Designing a nanobody against a RelE/ParE family toxin

The target is a type II toxin-antitoxin system RelE/ParE family toxin from Pseudomonadota: MSAYHVEIAPGAERDIQEAFLWYVERNRLMADAFRAEVFDSIDRVGTSPLGKAADTLGNRSRVLHRFPYSVVYEVTENTVTILAVAHHRRLPGYWRAKTQR

The starting nanobody, numbered sequentially rather than by an antibody scheme: DVQLVESGGGVVQPGGSLRLSCVASGYIDGPFNGGWYRQAPGKEREKVAHIFWLGYANYADSAKGRFTISRDESKNTVYLQMNSLRPEDTAAYYCRARDLDGDADYWGQGTLVTVSS

The two are predicted to dock like this:
């Protein structure tokens, strides 16, 4: 059984909300598929968070299969924190803005 | 302003079940984003379960397999189904709602759950 606790930072939740609403305005089936794949990716990250190497900033990521997004996260002790769900055209690190939410 | 009203607490024997409800008034029309925390005497408040805007549910290890968070499709209500209750589940249970647009969190006043023989 996985012992990792999953936290979703407010910034990541905003990312998911913005992306979902963008899809819902264009294609409801795509929006539903996006939601399902994001949930699956978060669950997979929570189960095996160390399978991806950390970058120089300590971030790890998991690319979605059908959508141009990555789940960006960090691992601290037994906690996985989802930092962003980043569209691939966004600048790396945008989720580490100084206001820290 | 958002107001949260919890209900469903009470006294139950070990192994019993309770269903907590939290009704939000003034909450933005949309899926409830929030969950349940608890605080036992002499302990810090701890997360029990949270359901996010799109429906992803997150549980404390102590709650996994025994508790289920859900919400009403008509919105504004979140539930915590608590099964196989143990004496260590005795606490005040608090509803929390997160408002990402307003960058704010709201808390209810709590409902007491007592598990004793």
């Amino acid at each position: 059984m996985s012992a990792y606790h999953v936290e979703i930072a407010p910034g990541a939740e905003r990312d998911i909300q913005e992306a979902f609403l963008w899809y819902v305005e264009r294609n409801r089936l795509m929006a539903d598929a996006f939601r399902a794949e994001v949930f699956d990716s978060i669950d997979r990250v929570g189960t095996s968070p160390l399978g991806k190497a950390a970058d120089t900033l300590g971030n790890r990521s998991r690319v979605l299969h059908r959508f141009p997004y990555s789940v960006v996260y960090e691992v601290t002790e037994n906690t996985v924190t989802i930092l962003a769900v980043a569209h691939h055209r966004r600048l790396p690190g945008y989720w580490r803005a100084k206001t820290q939410r | 302003d958002v107001q949260l009203v919890e209900s469903g607490g009470g006294v139950v024997q070990p192994g019993g079940s309770l269903r907590l409800s939290c009704v939000a008034s003034g909450y933005i029309d949309g899926p409830f984003n929030g969950g349940w925390y608890r605080q036992a005497p002499g302990k810090e408040r701890e997360k029990v379960a949270h359901i996010f805007w799109l429906g992803y549910a997150n549980y404390a290890d102590s709650a996994k397999g025994r508790f289920t968070i859900s919400r009403d499709e008509s919105k504004n209500t979140v539930y915590l189904q608590m099964n196989s209750l143990r004496p260590e589940d005795t606490a005040a249970y608090y509803c929390r709602a997160r408002d990402l647009d307003g960058d704010a969190d709201y808390w209810g006043q709590g409902t007491l759950v007592t598990v004793s023989s």

All the structures and binding outcomes that follow come from computation, and none has been measured.

Candidate 1. With p.Phe52Tyr + p.Trp53Ile + p.Gly102Ser, the modelled interface improves greatly. In CDR2, Tyr52 keeps the old ring's contacts with target Ile8 and Glu13 and adds a hydrogen bond to Glu7. Ile53 retains the backbone hydrogen bond to target Glu13 and lies against Glu13 and Gln17, giving up tryptophan's reach to Phe20 and Leu21. Position 102, in CDR3, makes no lasting contact either way. We cannot divide the credit, and all three changes enter the baseline.

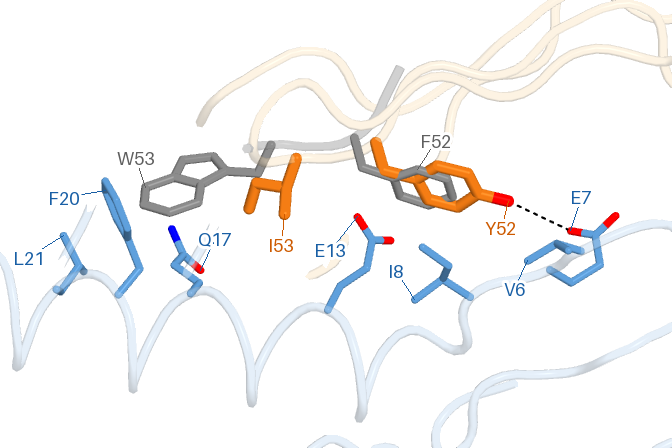
Changes p.Phe52Tyr and p.Trp53Ile near target Glu7, Ile8, Glu13, Gln17 and Phe20, with old side chains gray, new ones orange and target residues blue. In every panel, a dashed line is a polar contact in that particular model; the text goes by what most predictions agree on, which may be fewer bonds.

Candidate 2. The change p.Pro31Ser is predicted to strengthen binding. Neither residue at this CDR1 position holds a contact with the target. Elsewhere, binder Leu54 trades target Ile16 for Phe39, and binder Asp103 forms a salt bridge with target Arg14. Removing proline's backbone constraint may let the loops settle differently. Ser31 joins the baseline.

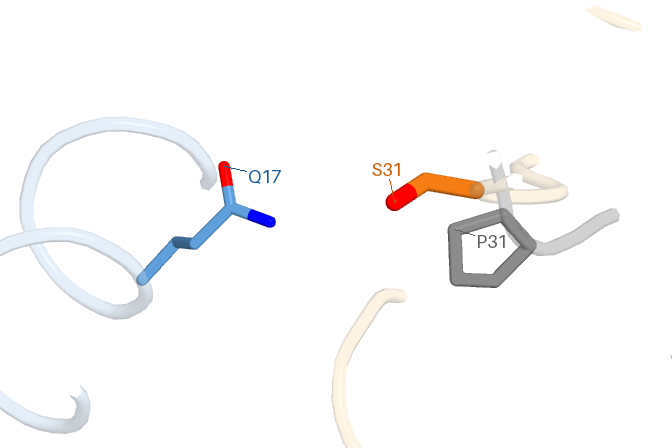
Change p.Pro31Ser, with target Gln17.

Candidate 3. Next is p.Asp103Ser, which leaves predicted binding about the same. This CDR3 residue loses its salt bridge to target Arg14, and serine only grazes Pro10, Arg14 and Arg101. The charge pair apparently contributes little, perhaps because water competes for it. The baseline keeps Asp103.

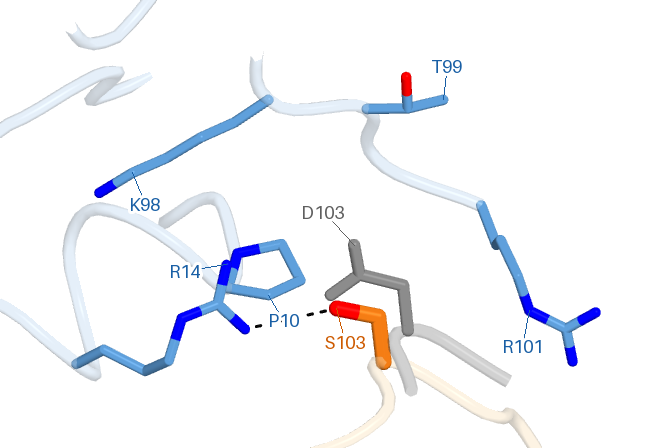
Change p.Asp103Ser, with target Pro10, Arg14 and Arg101.

Candidate 4. The change p.Gly55His is predicted to be harmless but no help. Glycine at this CDR2 position has no regular partner, and histidine just brushes target Arg35. There seems to be room for a side chain but little for it to grip, and the baseline stands.

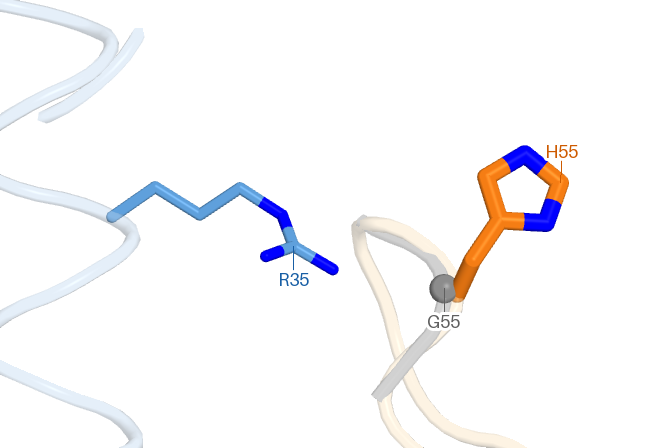
Change p.Gly55His, with target Arg35.

Candidate 5. With p.Tyr52Asn, the nanobody is much less likely to bind, by the model. Tyrosine rests against target Ile8 and Glu13, which asparagine hardly reaches. The nanobody shifts: CDR1 finds new contacts with target Leu21, Arg28 and Arg35, while binder Ile53 loses Glu13 and framework Lys47 loses its hydrogen bond to the target's Val6 backbone. The ring probably helps seat CDR2, and we keep it.

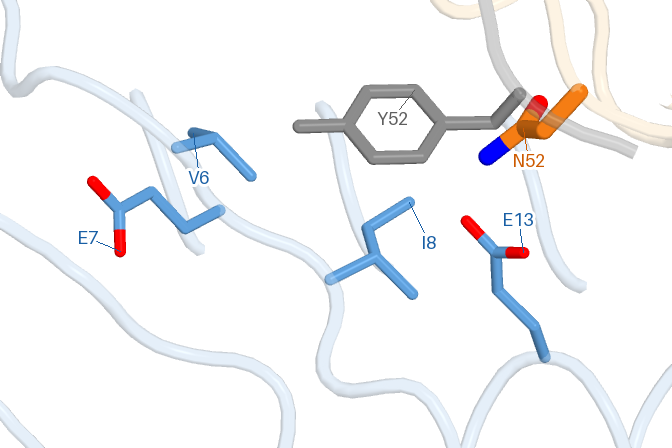
Change p.Tyr52Asn, with target Val6, Glu7, Ile8 and Glu13.

Candidate 6. Under p.Ile53Phe, the modelled interface deteriorates sharply. In the current baseline, Ile53 fits against Glu13, Ile16 and Gln17 on a target helix. Phenylalanine preserves the backbone hydrogen bond and the contacts with Glu13 and Gln17, but misses Ile16. A flat ring may suit this spot less well than a compact, branched side chain. Ile53 stays.

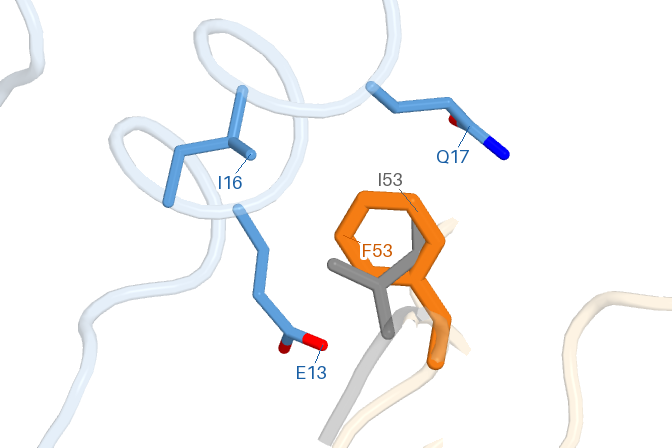
Change p.Ile53Phe, with target Glu13, Ile16 and Gln17.

Candidate 7. The change p.Ile53Leu is predicted to weaken binding. Leucine also keeps target Glu13 and Gln17 while missing Ile16. Binder Leu54 picks up Ile16 but lets go of Phe39, and binder Lys47 loses its bond to the Val6 backbone. Since leucine and isoleucine are isomers, shape is the likely explanation, with branching close to the backbone preferred. The baseline is unchanged.

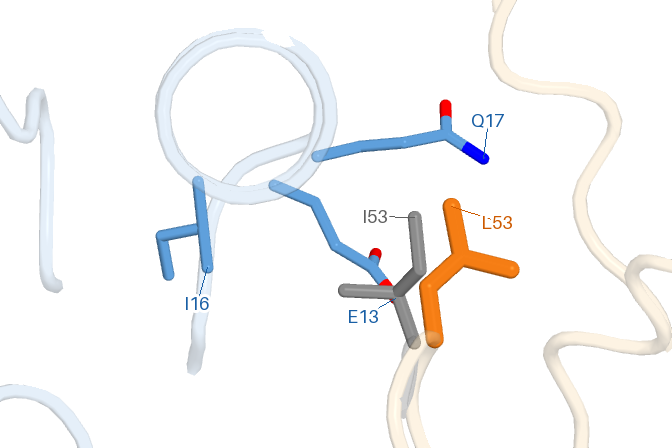
Change p.Ile53Leu, with target Glu13, Ile16 and Gln17.

Candidate 8. Together, p.Tyr56His + p.Asp101Met + p.Asp103Gly are predicted to be very harmful. In CDR2, Tyr56 spans target Ile8, Phe39, Ile42 and Asp43 and hydrogen-bonds to Asp43, whereas histidine retains only Phe39. In CDR3, Met101 gains just a glancing contact with target Arg14, and Gly103 gives up the salt bridge to it. Binder Asn58 loses its bond to the target's Val6 backbone, and new contacts from binder Tyr52, Arg96 and Leu100 do not compensate. Losing Tyr56 is a plausible cause, though it is not isolated here. None of these changes is kept.

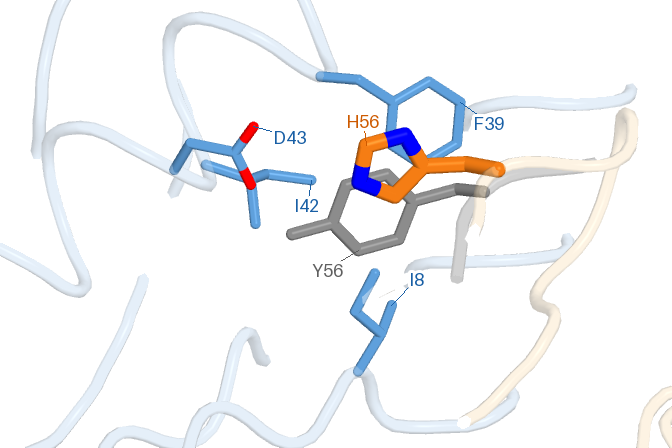
Change p.Tyr56His, with target Ile8, Phe39, Ile42 and Asp43.

Candidate 9. With p.Asn33Ser, the nanobody is more likely to bind, by the model. Both residues hydrogen-bond to target Glu13, but now the nearby binder Ser31 also bonds to target Gln17. The shorter side chain may let CDR1 sit more snugly against the helix. This becomes the baseline.

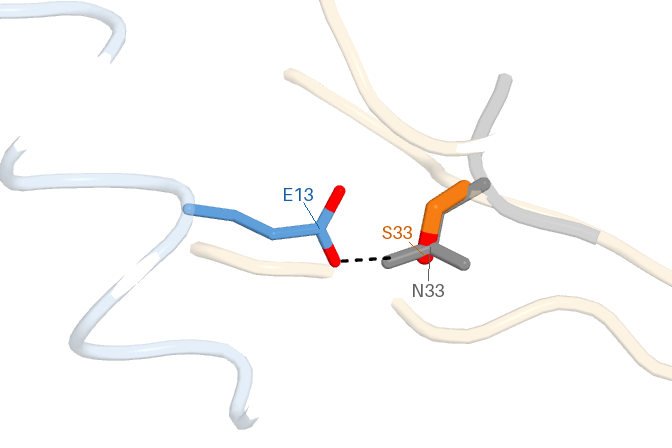
Change p.Asn33Ser, with target Glu13.

Candidate 10. The change p.Tyr56Arg is predicted to weaken binding greatly. Arginine forms a salt bridge with target Asp43 and still touches Phe39, but abandons Ile8 and Ile42. Binder Ile53 also slips off target Ile16, and binder Lys47 off the Val6 backbone. A charge pair seems a poor substitute for a ring covering this hydrophobic patch, so Tyr56 remains.

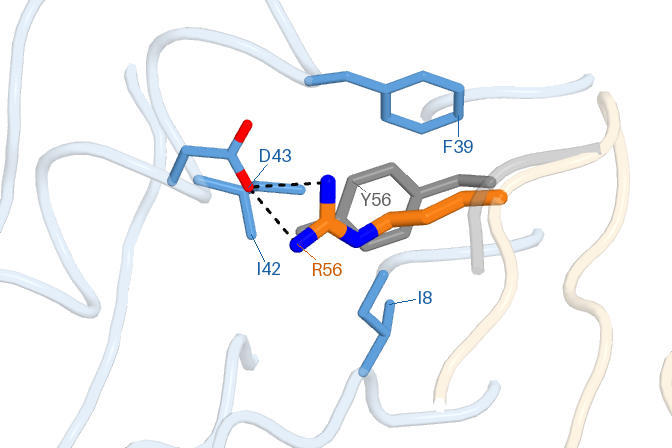
Change p.Tyr56Arg, with target Ile8, Phe39, Ile42 and Asp43.

Candidate 11. We meet p.Gly55His again, now alongside Ser33, and the modelled interface holds level. As before, histidine adds only a faint touch on target Arg35. Binder Asp61 gains a hydrogen bond to target Ser2, while binder Tyr56 loses target Ile42. The baseline keeps its glycine.

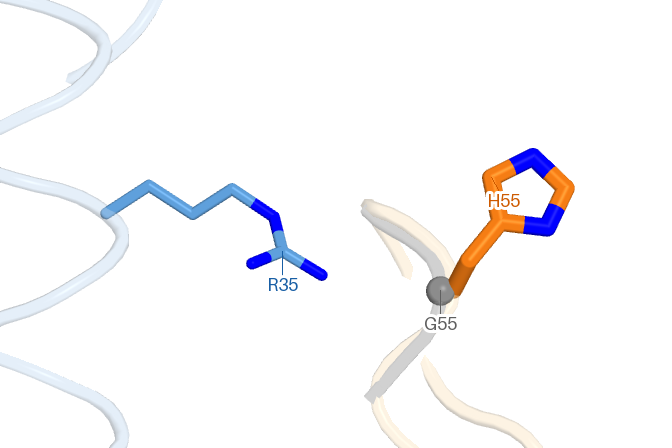
Change p.Gly55His, with target Arg35.

Candidate 12. With p.Ile53Ser + p.Leu54Lys + p.Arg98Leu, binding is far less likely, by the model, which cannot place the nanobody reliably. We can therefore describe only what is removed. Ile53 fits against the helix around target Ile16, and Leu54 lies against target Phe20, Arg35 and Phe39. Arg98, in CDR3, engages target Ile8, Pro10 and Glu13. Losing hydrophobic surface, putting lysine near Arg35 and removing a salt bridge could each contribute. The baseline stands.

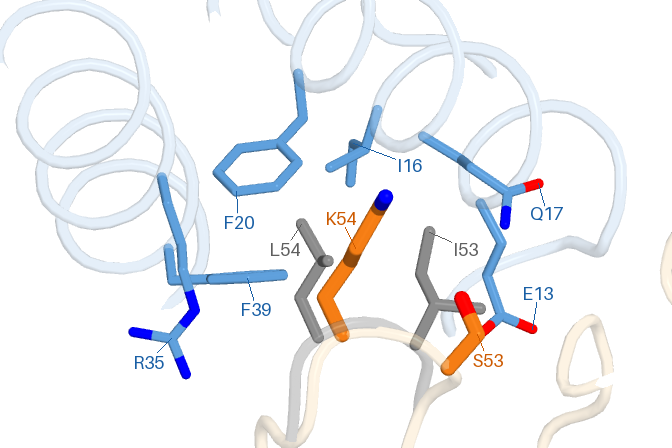
Changes p.Ile53Ser and p.Leu54Lys laid onto the earlier design's pose, with target Glu13, Ile16, Gln17, Phe20, Arg35 and Phe39.

Candidate 13. The combination p.Asp29Ser + p.Gly55His + p.Asp103Ser is predicted to be neutral. Position 29, in CDR1, has no settled contact before or after, and His55 again skims target Arg35. Ser103 replaces the salt bridge to target Arg14 with a hydrogen bond and drops the contact with target Arg101. This agrees with the tolerance we have seen at 55 and 103, and nothing is carried forward.

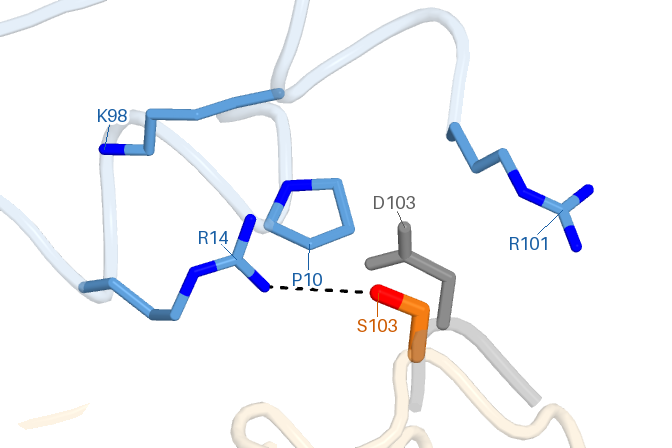
Change p.Asp103Ser, with target Pro10, Arg14 and Arg101.

Candidate 14. The change p.Asn58Asp is predicted to be very harmful. In CDR2, Asn58 hydrogen-bonds to the backbone of Val6 on a target strand, and aspartate touches Val6 without making that bond. The two are nearly the same shape, but only the amide can donate a hydrogen bond to a backbone carbonyl, which probably explains the difference. Negative charge near target Glu7 may add to the cost. We keep Asn58.

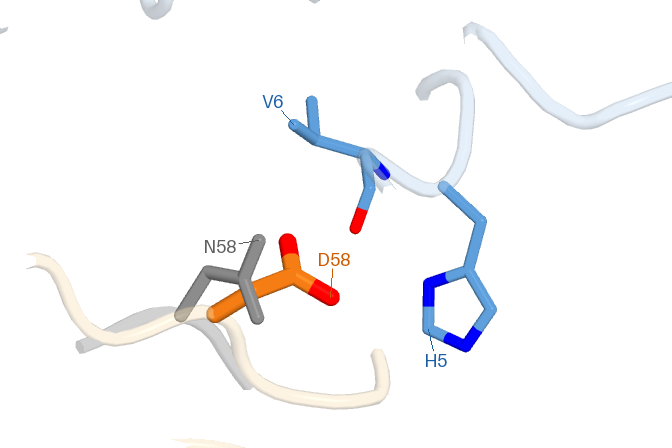
Change p.Asn58Asp, with target His5 and Val6.

Candidate 15. With p.Arg98Met, the modelled interface deteriorates. Arginine hydrogen-bonds to the target's Ile8 backbone, leans on Pro10 and forms a salt bridge with Glu13. Methionine keeps only a trace of the Pro10 contact. Binder Tyr52 also loses its bond to target Glu7, and binder Ile53 loses Ile16. A long side chain appears insufficient without the charged, hydrogen-bonding tip, and Arg98 stays.

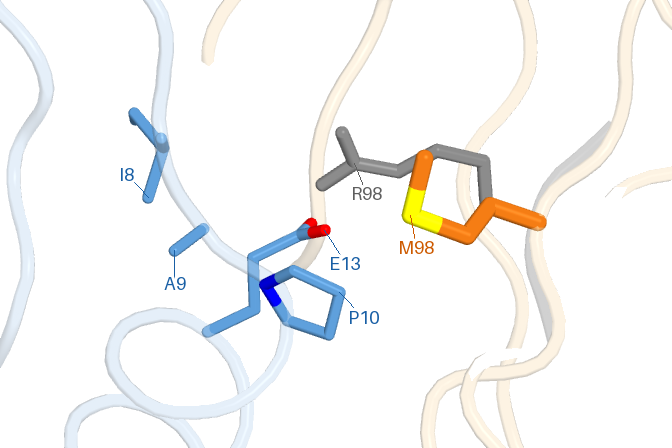
Change p.Arg98Met, with target Ile8, Ala9, Pro10 and Glu13.

Candidate 16. The change p.Tyr56Gly makes binding much less likely, by the model. Glycine keeps none of tyrosine's contacts with target Ile8, Phe39, Ile42 and Asp43. The binder's Ser31, Tyr52 and Ile53 also lose their holds on target Gln17, Glu7 and Ile16, respectively, although Leu54 picks up Ile16. This suggests that Tyr56 steadies the wider interface, and it remains in the baseline.

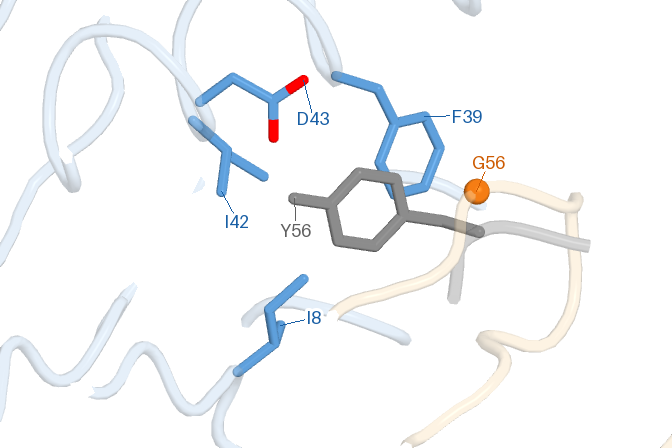
Change p.Tyr56Gly, with target Ile8, Phe39, Ile42 and Asp43.

Candidate 17. For p.Tyr52Gln, binding is predicted to weaken severely, and no dependable arrangement of the complex emerges. Tyrosine supplies a hydrogen bond to target Glu7 and a broad surface against Ile8 and Glu13. Glutamine, like asparagine, can hydrogen-bond but lacks a ring, so the aromatic surface is probably what matters. Tyr52 is retained.

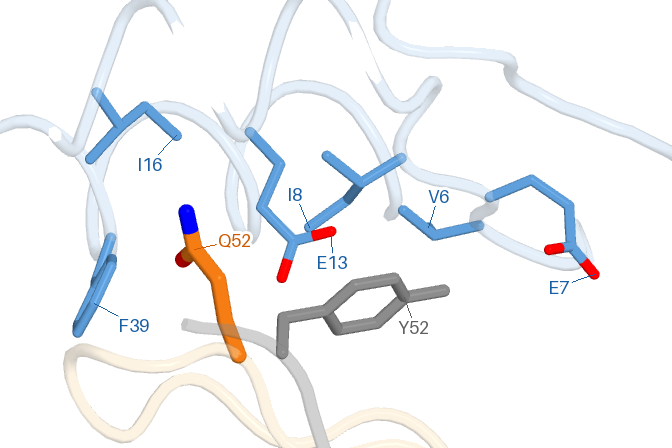
Change p.Tyr52Gln, with target Val6, Glu7, Ile8, Glu13, Ile16 and Phe39.

Candidate 18. Under p.Arg98Ser, the modelled interface deteriorates greatly. Serine keeps none of arginine's contacts with target Ile8, Pro10 and Glu13. The binder's Lys47, Ile53 and Leu54 lose the target's Val6 backbone, Ile16 and Phe39, respectively. The cost exceeds that of methionine, perhaps because serine gives up length as well as charge. The baseline stands.

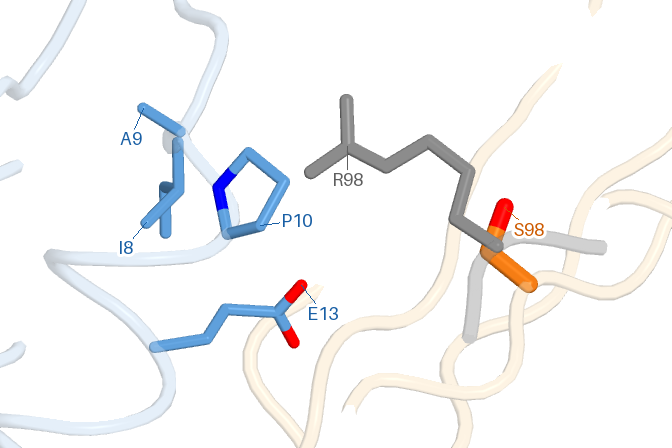
Change p.Arg98Ser, with target Ile8, Ala9, Pro10 and Glu13.

The best design overall is candidate 9, which carries p.Pro31Ser + p.Asn33Ser + p.Phe52Tyr + p.Trp53Ile + p.Gly102Ser. Its interface is modelled with confidence, and it is predicted to be much more likely to bind than the starting nanobody.

Its sequence is: DVQLVESGGGVVQPGGSLRLSCVASGYIDGSFSGGWYRQAPGKEREKVAHIYILGYANYADSAKGRFTISRDESKNTVYLQMNSLRPEDTAAYYCRARDLDSDADYWGQGTLVTVSS

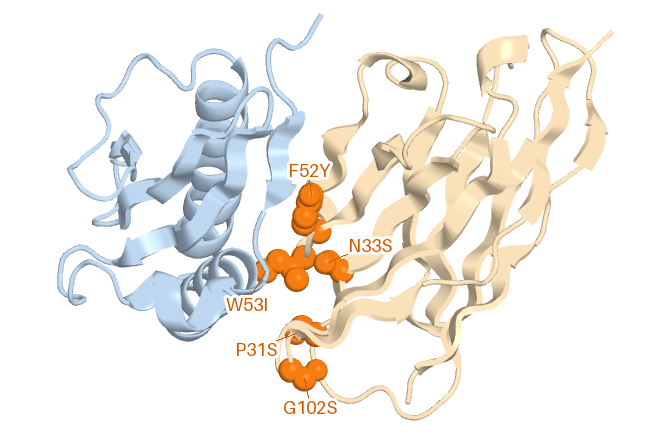
The whole final complex, with the target pale blue, the binder pale orange and side chains that differ from the start as orange spheres.

So what does this target want from a binder? The predictions favor a close-fitting CDR2 across the target's Val6 to Ile8 strand and two helices. That means an aromatic ring at binder position 52 against target Ile8 and Glu13, isoleucine at 53 reaching Ile16, and tyrosine at 56 covering Ile8, Phe39 and Ile42 while bonding to Asp43. Binder Leu54 adds hydrophobic contact with target Phe20 and Phe39, though it is never tested alone.

Around that core, the predictions favor specific polar partners: binder Asn58 for the target's Val6 backbone, binder Arg98 for the Ile8 backbone and Glu13, and small serines at binder positions 31 and 33 facing Gln17 and Glu13. Binder position 55 tolerates histidine and 103 tolerates serine, with no predicted gain. The changes to avoid, by the model, are trading either tyrosine for a non-aromatic residue, putting leucine or phenylalanine at 53, placing aspartate at 58, and removing the arginine at 98.